# Side-chain swaps in a minibinder against the glycerol operon regulatory protein

The binder covered a mostly helical surface of the glycerol operon regulatory protein from Actinomycetes, reaching onto an adjoining strand. This surface had a small hydrophobic centre bordered by charged and polar side chains. The binder, a 69-residue minibinder, lay across it with two helices.

Target sequence: MTTAGSRIAVIGKAAQVLDALLASPRGATPTELAASLDLNRSTAFRLLVSLEHAGLVDQDPATSRYRLGLRLLVLGDAVRDRLDIVRVAEPVVRELRDEVRQTVYLALRDGWGAVCVHRLPGPDVDVLAWRTGQWLPFHQGAGPRALLAALPDEELETYLALDEERPTRHGALTTADIRALVRETRERGWSLNPEDLTDGVSSLGFAVRRSVCAISVAGLSQAYQGKRLDDLASAVERAATRLGALLAGH

Starting binder sequence: SHAEKIALYRRIIQRIRNQLRIVRPEIAEAERTGASPARLKEVYDFEATAEELLREHQEFLRIEIALAS

In the starting design, binder I16, Q19, F46 and L53 gathered around target F45, and binder L53 also met target V49. At one end of the site, binder L8, Y9, I12, H57 and F60 surrounded target H53. Toward the other, binder glutamates paired with target R41 and R46. All structures and binding effects described here were inferred by computation, not observed in experiments.

## 1. L to Y at position 8 and F to L at position 60

Swapping L to Y at position 8 and F to L at position 60 was predicted to diminish binding relative to the starting design. Both original residues had rested against target H53, one from each binder helix. The variant could not be placed reliably on the target, so its contacts offered no explanation, and neither swap could be singled out. The starting design was retained.

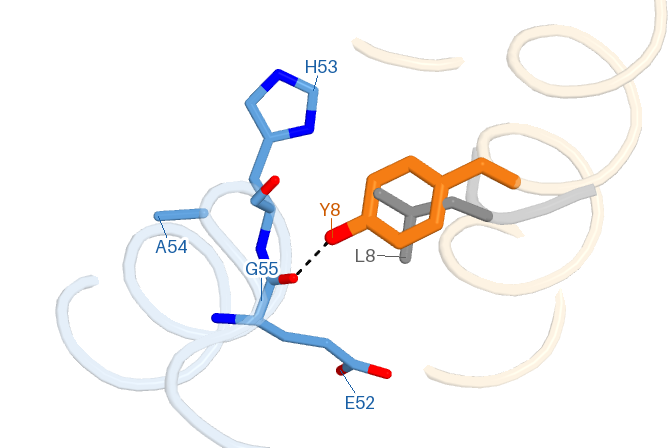
L to Y at binder position 8, with the old side chain in gray, the new one in orange, and target E52, H53, A54 and G55 in blue. Here and below, any dashes link polar atoms that lie close in one sampled model; the text follows the consensus of the predictions, so the two can differ.

## 2. H to Y at position 57

With H to Y at position 57, the variant was expected to be a stronger binder than the starting design. Binder H57 had formed a hydrogen bond to target H53. The tyrosine kept such a bond and also lay against target V49 and H53, although binder R15 lost its packing against target E52. The longer aromatic side chain probably helped by covering more of the hydrophobic centre while still offering a polar group. This variant became the best design so far.

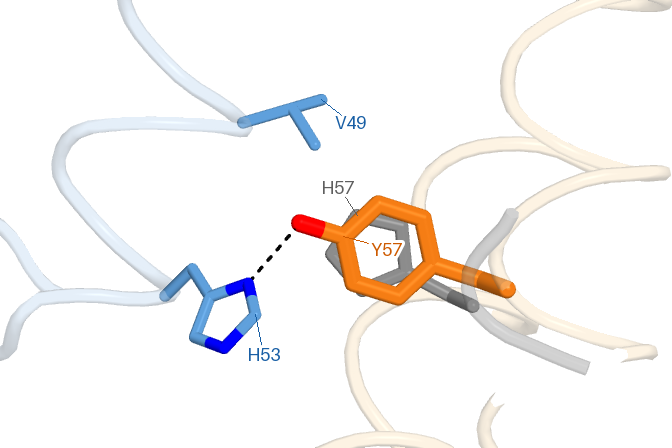
H to Y at binder position 57, with target V49 and H53.

## 3. I to Q at position 16 and R to I at position 39

Together, I to Q at position 16 and R to I at position 39 were predicted to diminish binding sharply. Binder Q16 still met target F45, but with a polar amide in place of a branched hydrocarbon. Binder I39 removed a positive charge near target R41 and made no lasting contact. Binder L8 shifted from target H53 to target E52, while binder I12 and T49 lost their packing against target H53 and S42, respectively. Polarity at the hydrophobic centre was a plausible cause, though not an isolated one. Both swaps were dropped.

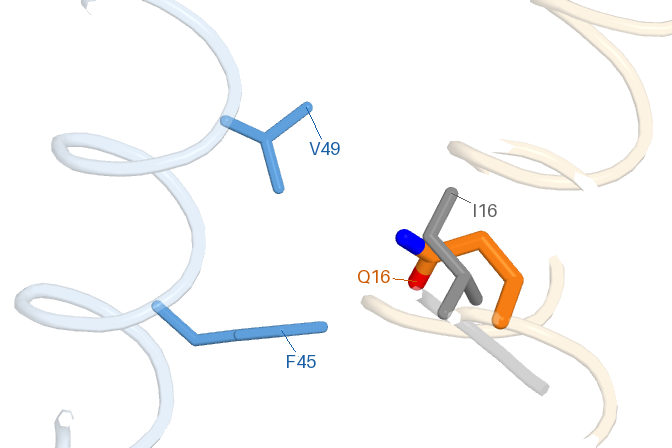
I to Q at binder position 16, with target F45 and V49.

## 4. E to L at position 51

Predicted binding was about the same after a swap of E to L at position 51. Neither side chain at this site on the binder's second helix engaged the target consistently, which probably explained why losing the charge mattered little. The swap was not kept.

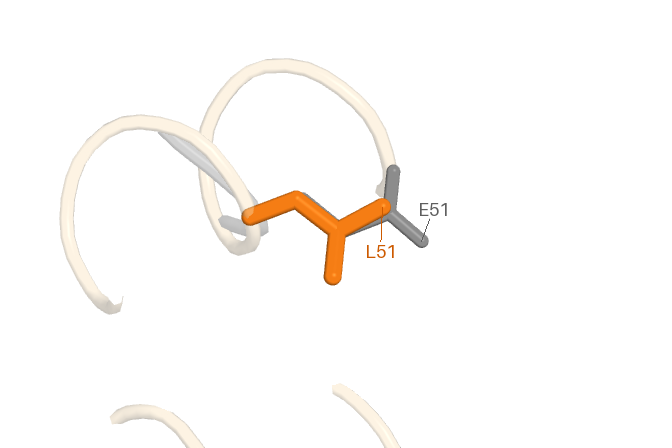
E to L at binder position 51, with no target residue near enough to be drawn.

## 5. L to M at position 8

The variant carrying L to M at position 8 was expected to bind about as well as the best design so far. Methionine leaned on target H53 as leucine had, suggesting that either aliphatic side chain could cover this edge of the site. Binder L8 stayed.

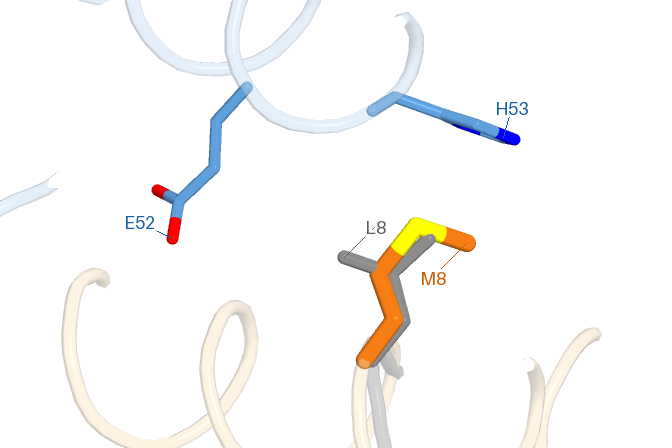
L to M at binder position 8, with target E52 and H53.

## 6. I to M at position 16 and L to Q at position 53

A much weaker binder was expected from I to M at position 16 combined with L to Q at position 53. Binder I16 and L53 had flanked target F45, with the leucine also covering target V49. No dependable binding geometry emerged for the variant. Glutamine may have been too polar for this patch, or flexible methionine a poorer fit than isoleucine. Neither swap was carried forward.

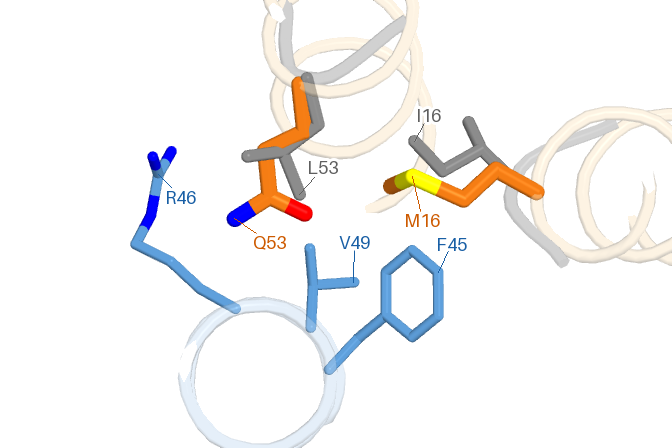
L to Q at binder position 53 and I to M at position 16, laid onto the earlier design's pose, with target F45, R46 and V49.

## 7. R to M at position 15 and F to W at position 46

Pairing R to M at position 15 with F to W at position 46 was predicted to diminish binding. Binder R15 had made a salt bridge to target E52 and a hydrogen bond to target Q59. Methionine exchanged these for packing against target V49, E52, Q59 and Y66. Binder W46 stayed against target R41 and S42 but lost the phenylalanine's contact with target F45 and its backbone hydrogen bond to target S42. Binder F60 also left target H53. Either the missing polar bonds or the reduced cover of the centre could have been responsible, and both swaps were discarded.

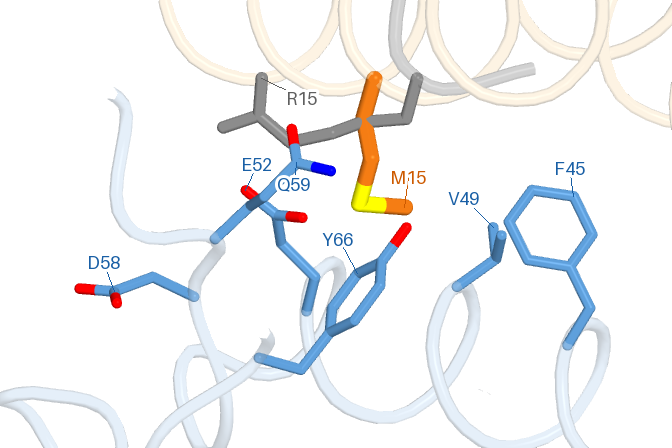
R to M at binder position 15, with target F45, V49, E52, D58, Q59 and Y66.

## 8. F to L at position 46

Swapping F to L at position 46 left predicted binding essentially unchanged. Leucine remained against target R41 and F45 but gave up the contacts with target S42, and binder E42 lost its salt bridge to target R41. A smaller hydrophobic side chain apparently sufficed, perhaps because it still reached target F45. The best design so far kept F46.

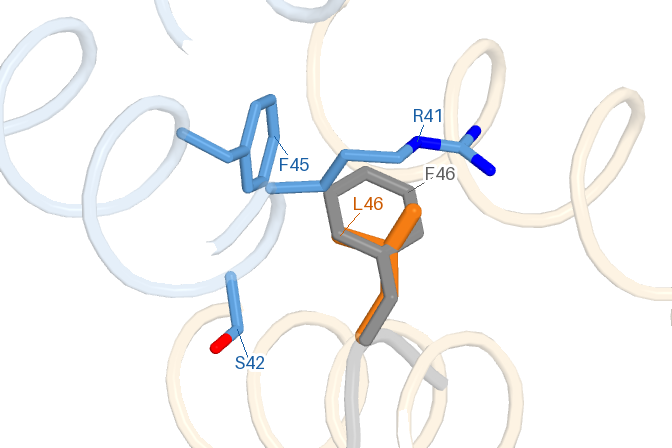
F to L at binder position 46, with target R41, S42 and F45.

## 9. R to H at position 15 and I to V at position 63

The combination of R to H at position 15 and I to V at position 63 was predicted to boost binding. Histidine replaced the salt bridge to target E52 with a hydrogen bond, sat against target E52 and Q59, and made a backbone hydrogen bond to the latter. Nearby, binder N18 gained a hydrogen bond to target Q59, and binder Q19 reached target P30 and bonded to the backbone of target S64. Binder F46 lost its packing against target S42.

The compact histidine may have let the first helix settle closer to the target's strands. Binder position 63 made no consistent contact before or after, but its contribution was not tested separately. Both swaps joined Y57 in the best design so far.

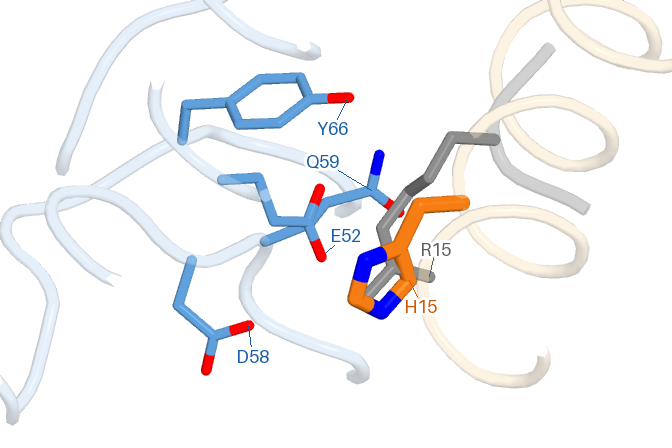
R to H at binder position 15, with target E52, D58, Q59 and Y66.

## 10. H to N at position 15 and I to Y at position 16

With H to N at position 15 and I to Y at position 16, the variant was expected to be a far weaker binder. Binder H15 had engaged target E52 and Q59, and binder I16 had touched target F45. The variant's placement was too uncertain to assign new contacts. Asparagine may have lacked the ring's packing surface, or tyrosine may have crowded the centre. Both swaps were set aside.

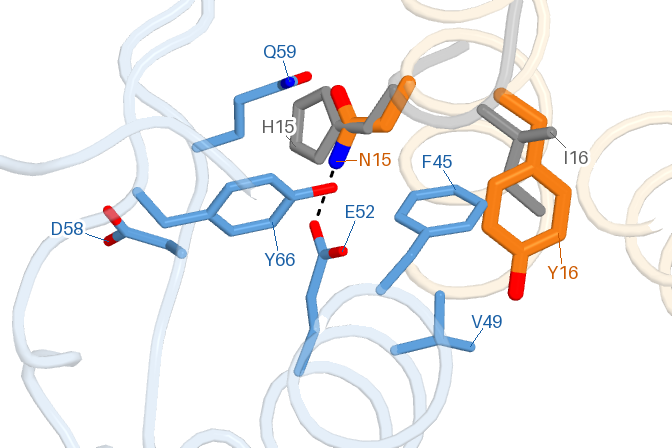
H to N at binder position 15 and I to Y at position 16, with target F45, V49, E52, D58, Q59 and Y66.

## 11. Y to R at position 44

No appreciable change in binding was predicted for Y to R at position 44. Neither residue held a contact with the target, so the added positive charge presumably stayed clear of the target's arginines. Binder Y44 was retained.

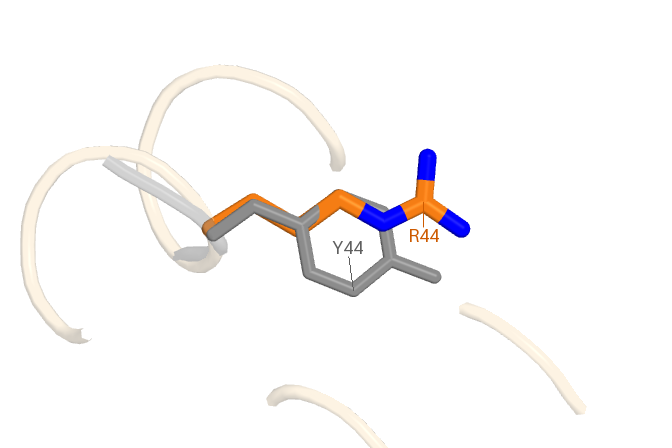
Y to R at binder position 44, with no target residue close enough to appear.

## 12. F to T at position 46 and E to P at position 52

Swapping F to T at position 46 and E to P at position 52 was predicted to diminish binding greatly. Binder F46 had covered target P30, R41 and F45, whereas threonine only grazed target R41 and S42. Proline removed the salt bridge from binder E52 to target R46 and, lacking a backbone amide hydrogen, may have distorted the second helix. Backbone-mediated hydrogen bonds to target S42, Q59 and S64 also disappeared. Either swap could have loosened the interface, and neither was kept.

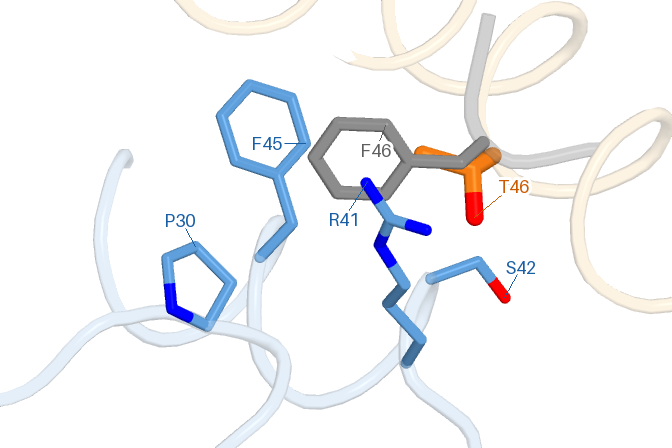
F to T at binder position 46, with target P30, R41, S42 and F45.

## 13. L to Y at position 53 and F to Y at position 60

The variant with L to Y at position 53 and F to Y at position 60 was expected to bind much like the best design so far. Binder Y53 covered target F45, R46 and V49 as leucine had, suggesting room for a ring. Binder Y60 lost an already faint contact with target H53. Binder E52 lost its salt bridge to target R46, while binder T49 gained a hydrogen bond to that arginine and ceased packing against target S42. These changes may have offset one another. The swaps were not adopted.

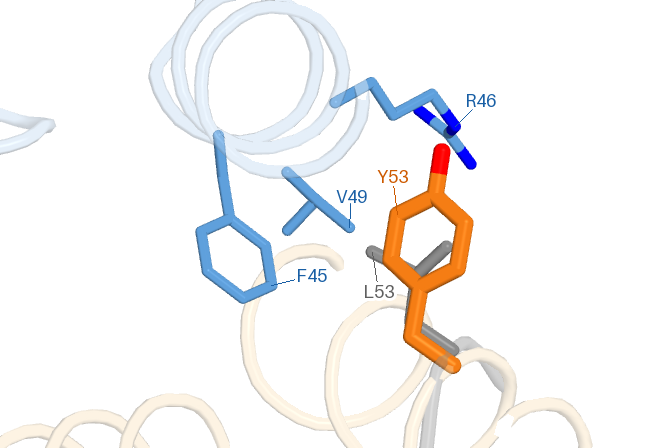
L to Y at binder position 53, with target F45, R46 and V49.

## 14. D to S at position 45 and F to Q at position 46

A far weaker binder was expected when D to S at position 45 accompanied F to Q at position 46. Both original residues had made backbone hydrogen bonds to target S42, and the phenylalanine ring had lain against target P30, R41 and F45. The variant had no well-defined position on the target. Loss of hydrophobic bulk at binder position 46 would fit the leucine and threonine variants, although the serine may have contributed. Both swaps were rejected.

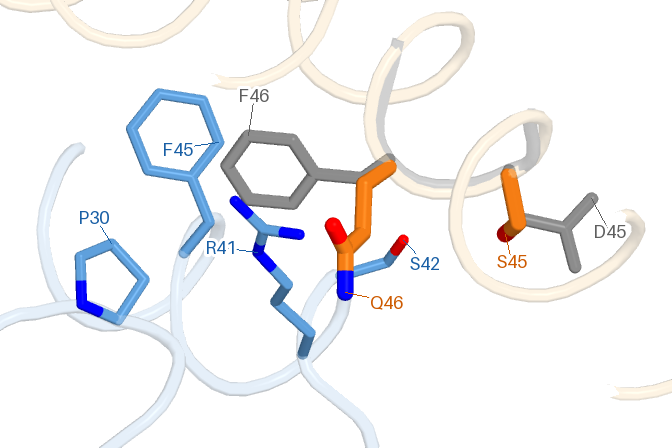
F to Q at binder position 46 and D to S at position 45, laid onto the earlier design's pose, with target P30, R41, S42 and F45.

## 15. E to W at position 26 and R to Y at position 39

Introducing E to W at position 26 and R to Y at position 39 was predicted to diminish binding severely. Binder E26 had formed a salt bridge with target R41, while binder R39 had placed a like charge near it. No trustworthy arrangement of the new complex was obtained. Losing the salt bridge or adding bulky rings may have outweighed any relief of repulsion. The best design so far was unchanged.

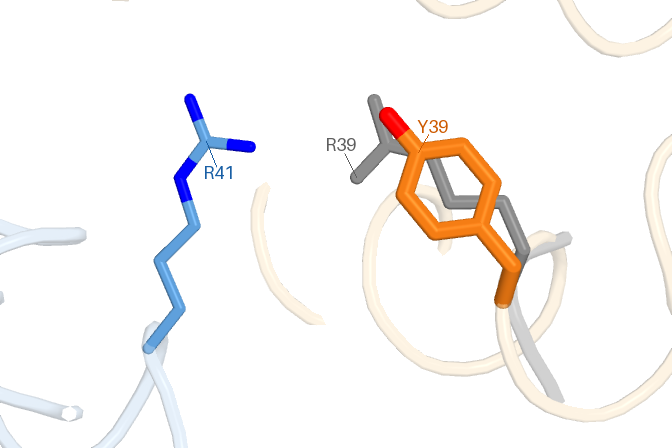
R to Y at binder position 39, laid onto the earlier design's pose, with target R41.

## The final design and the target's preferences

The overall best was variant 9, which carried R to H at position 15, H to Y at position 57 and I to V at position 63. It was expected to be a much stronger binder than the starting design, and its interface was modelled with confidence.

Final binder sequence: SHAEKIALYRRIIQHIRNQLRIVRPEIAEAERTGASPARLKEVYDFEATAEELLREYQEFLRVEIALAS

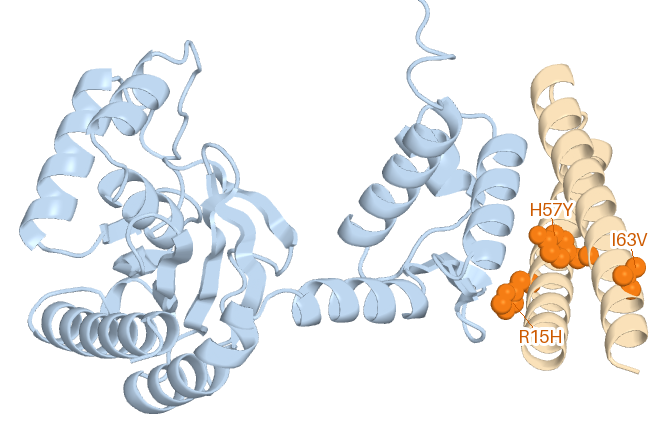
The whole final complex, with the target in pale blue, the binder in pale orange and the side chains that differ from the start as orange spheres.

The predictions favored hydrophobic cover of target F45 and V49, supplied by isoleucine at binder position 16, phenylalanine or leucine at 46, and leucine or tyrosine at 53. Beside target H53, they favored tyrosine at binder position 57, the only gain traced to a single swap, supported by binder I12 and leucine or methionine at 8. Around the rim, they favored hydrogen bonding from binder H15, N18, Q19 and T49, with binder E26 and E52 facing target R41 and R46. Swaps at binder positions 44 and 51, which made no lasting contact, brought no predicted benefit.

The binder changes to avoid were all made in pairs, so their individual costs remained uncertain. The predictions disfavored variants that replaced I16, put polar side chains such as glutamine at 46 or 53, placed proline within the second helix, or gave up the polar bonds at 15 or 26.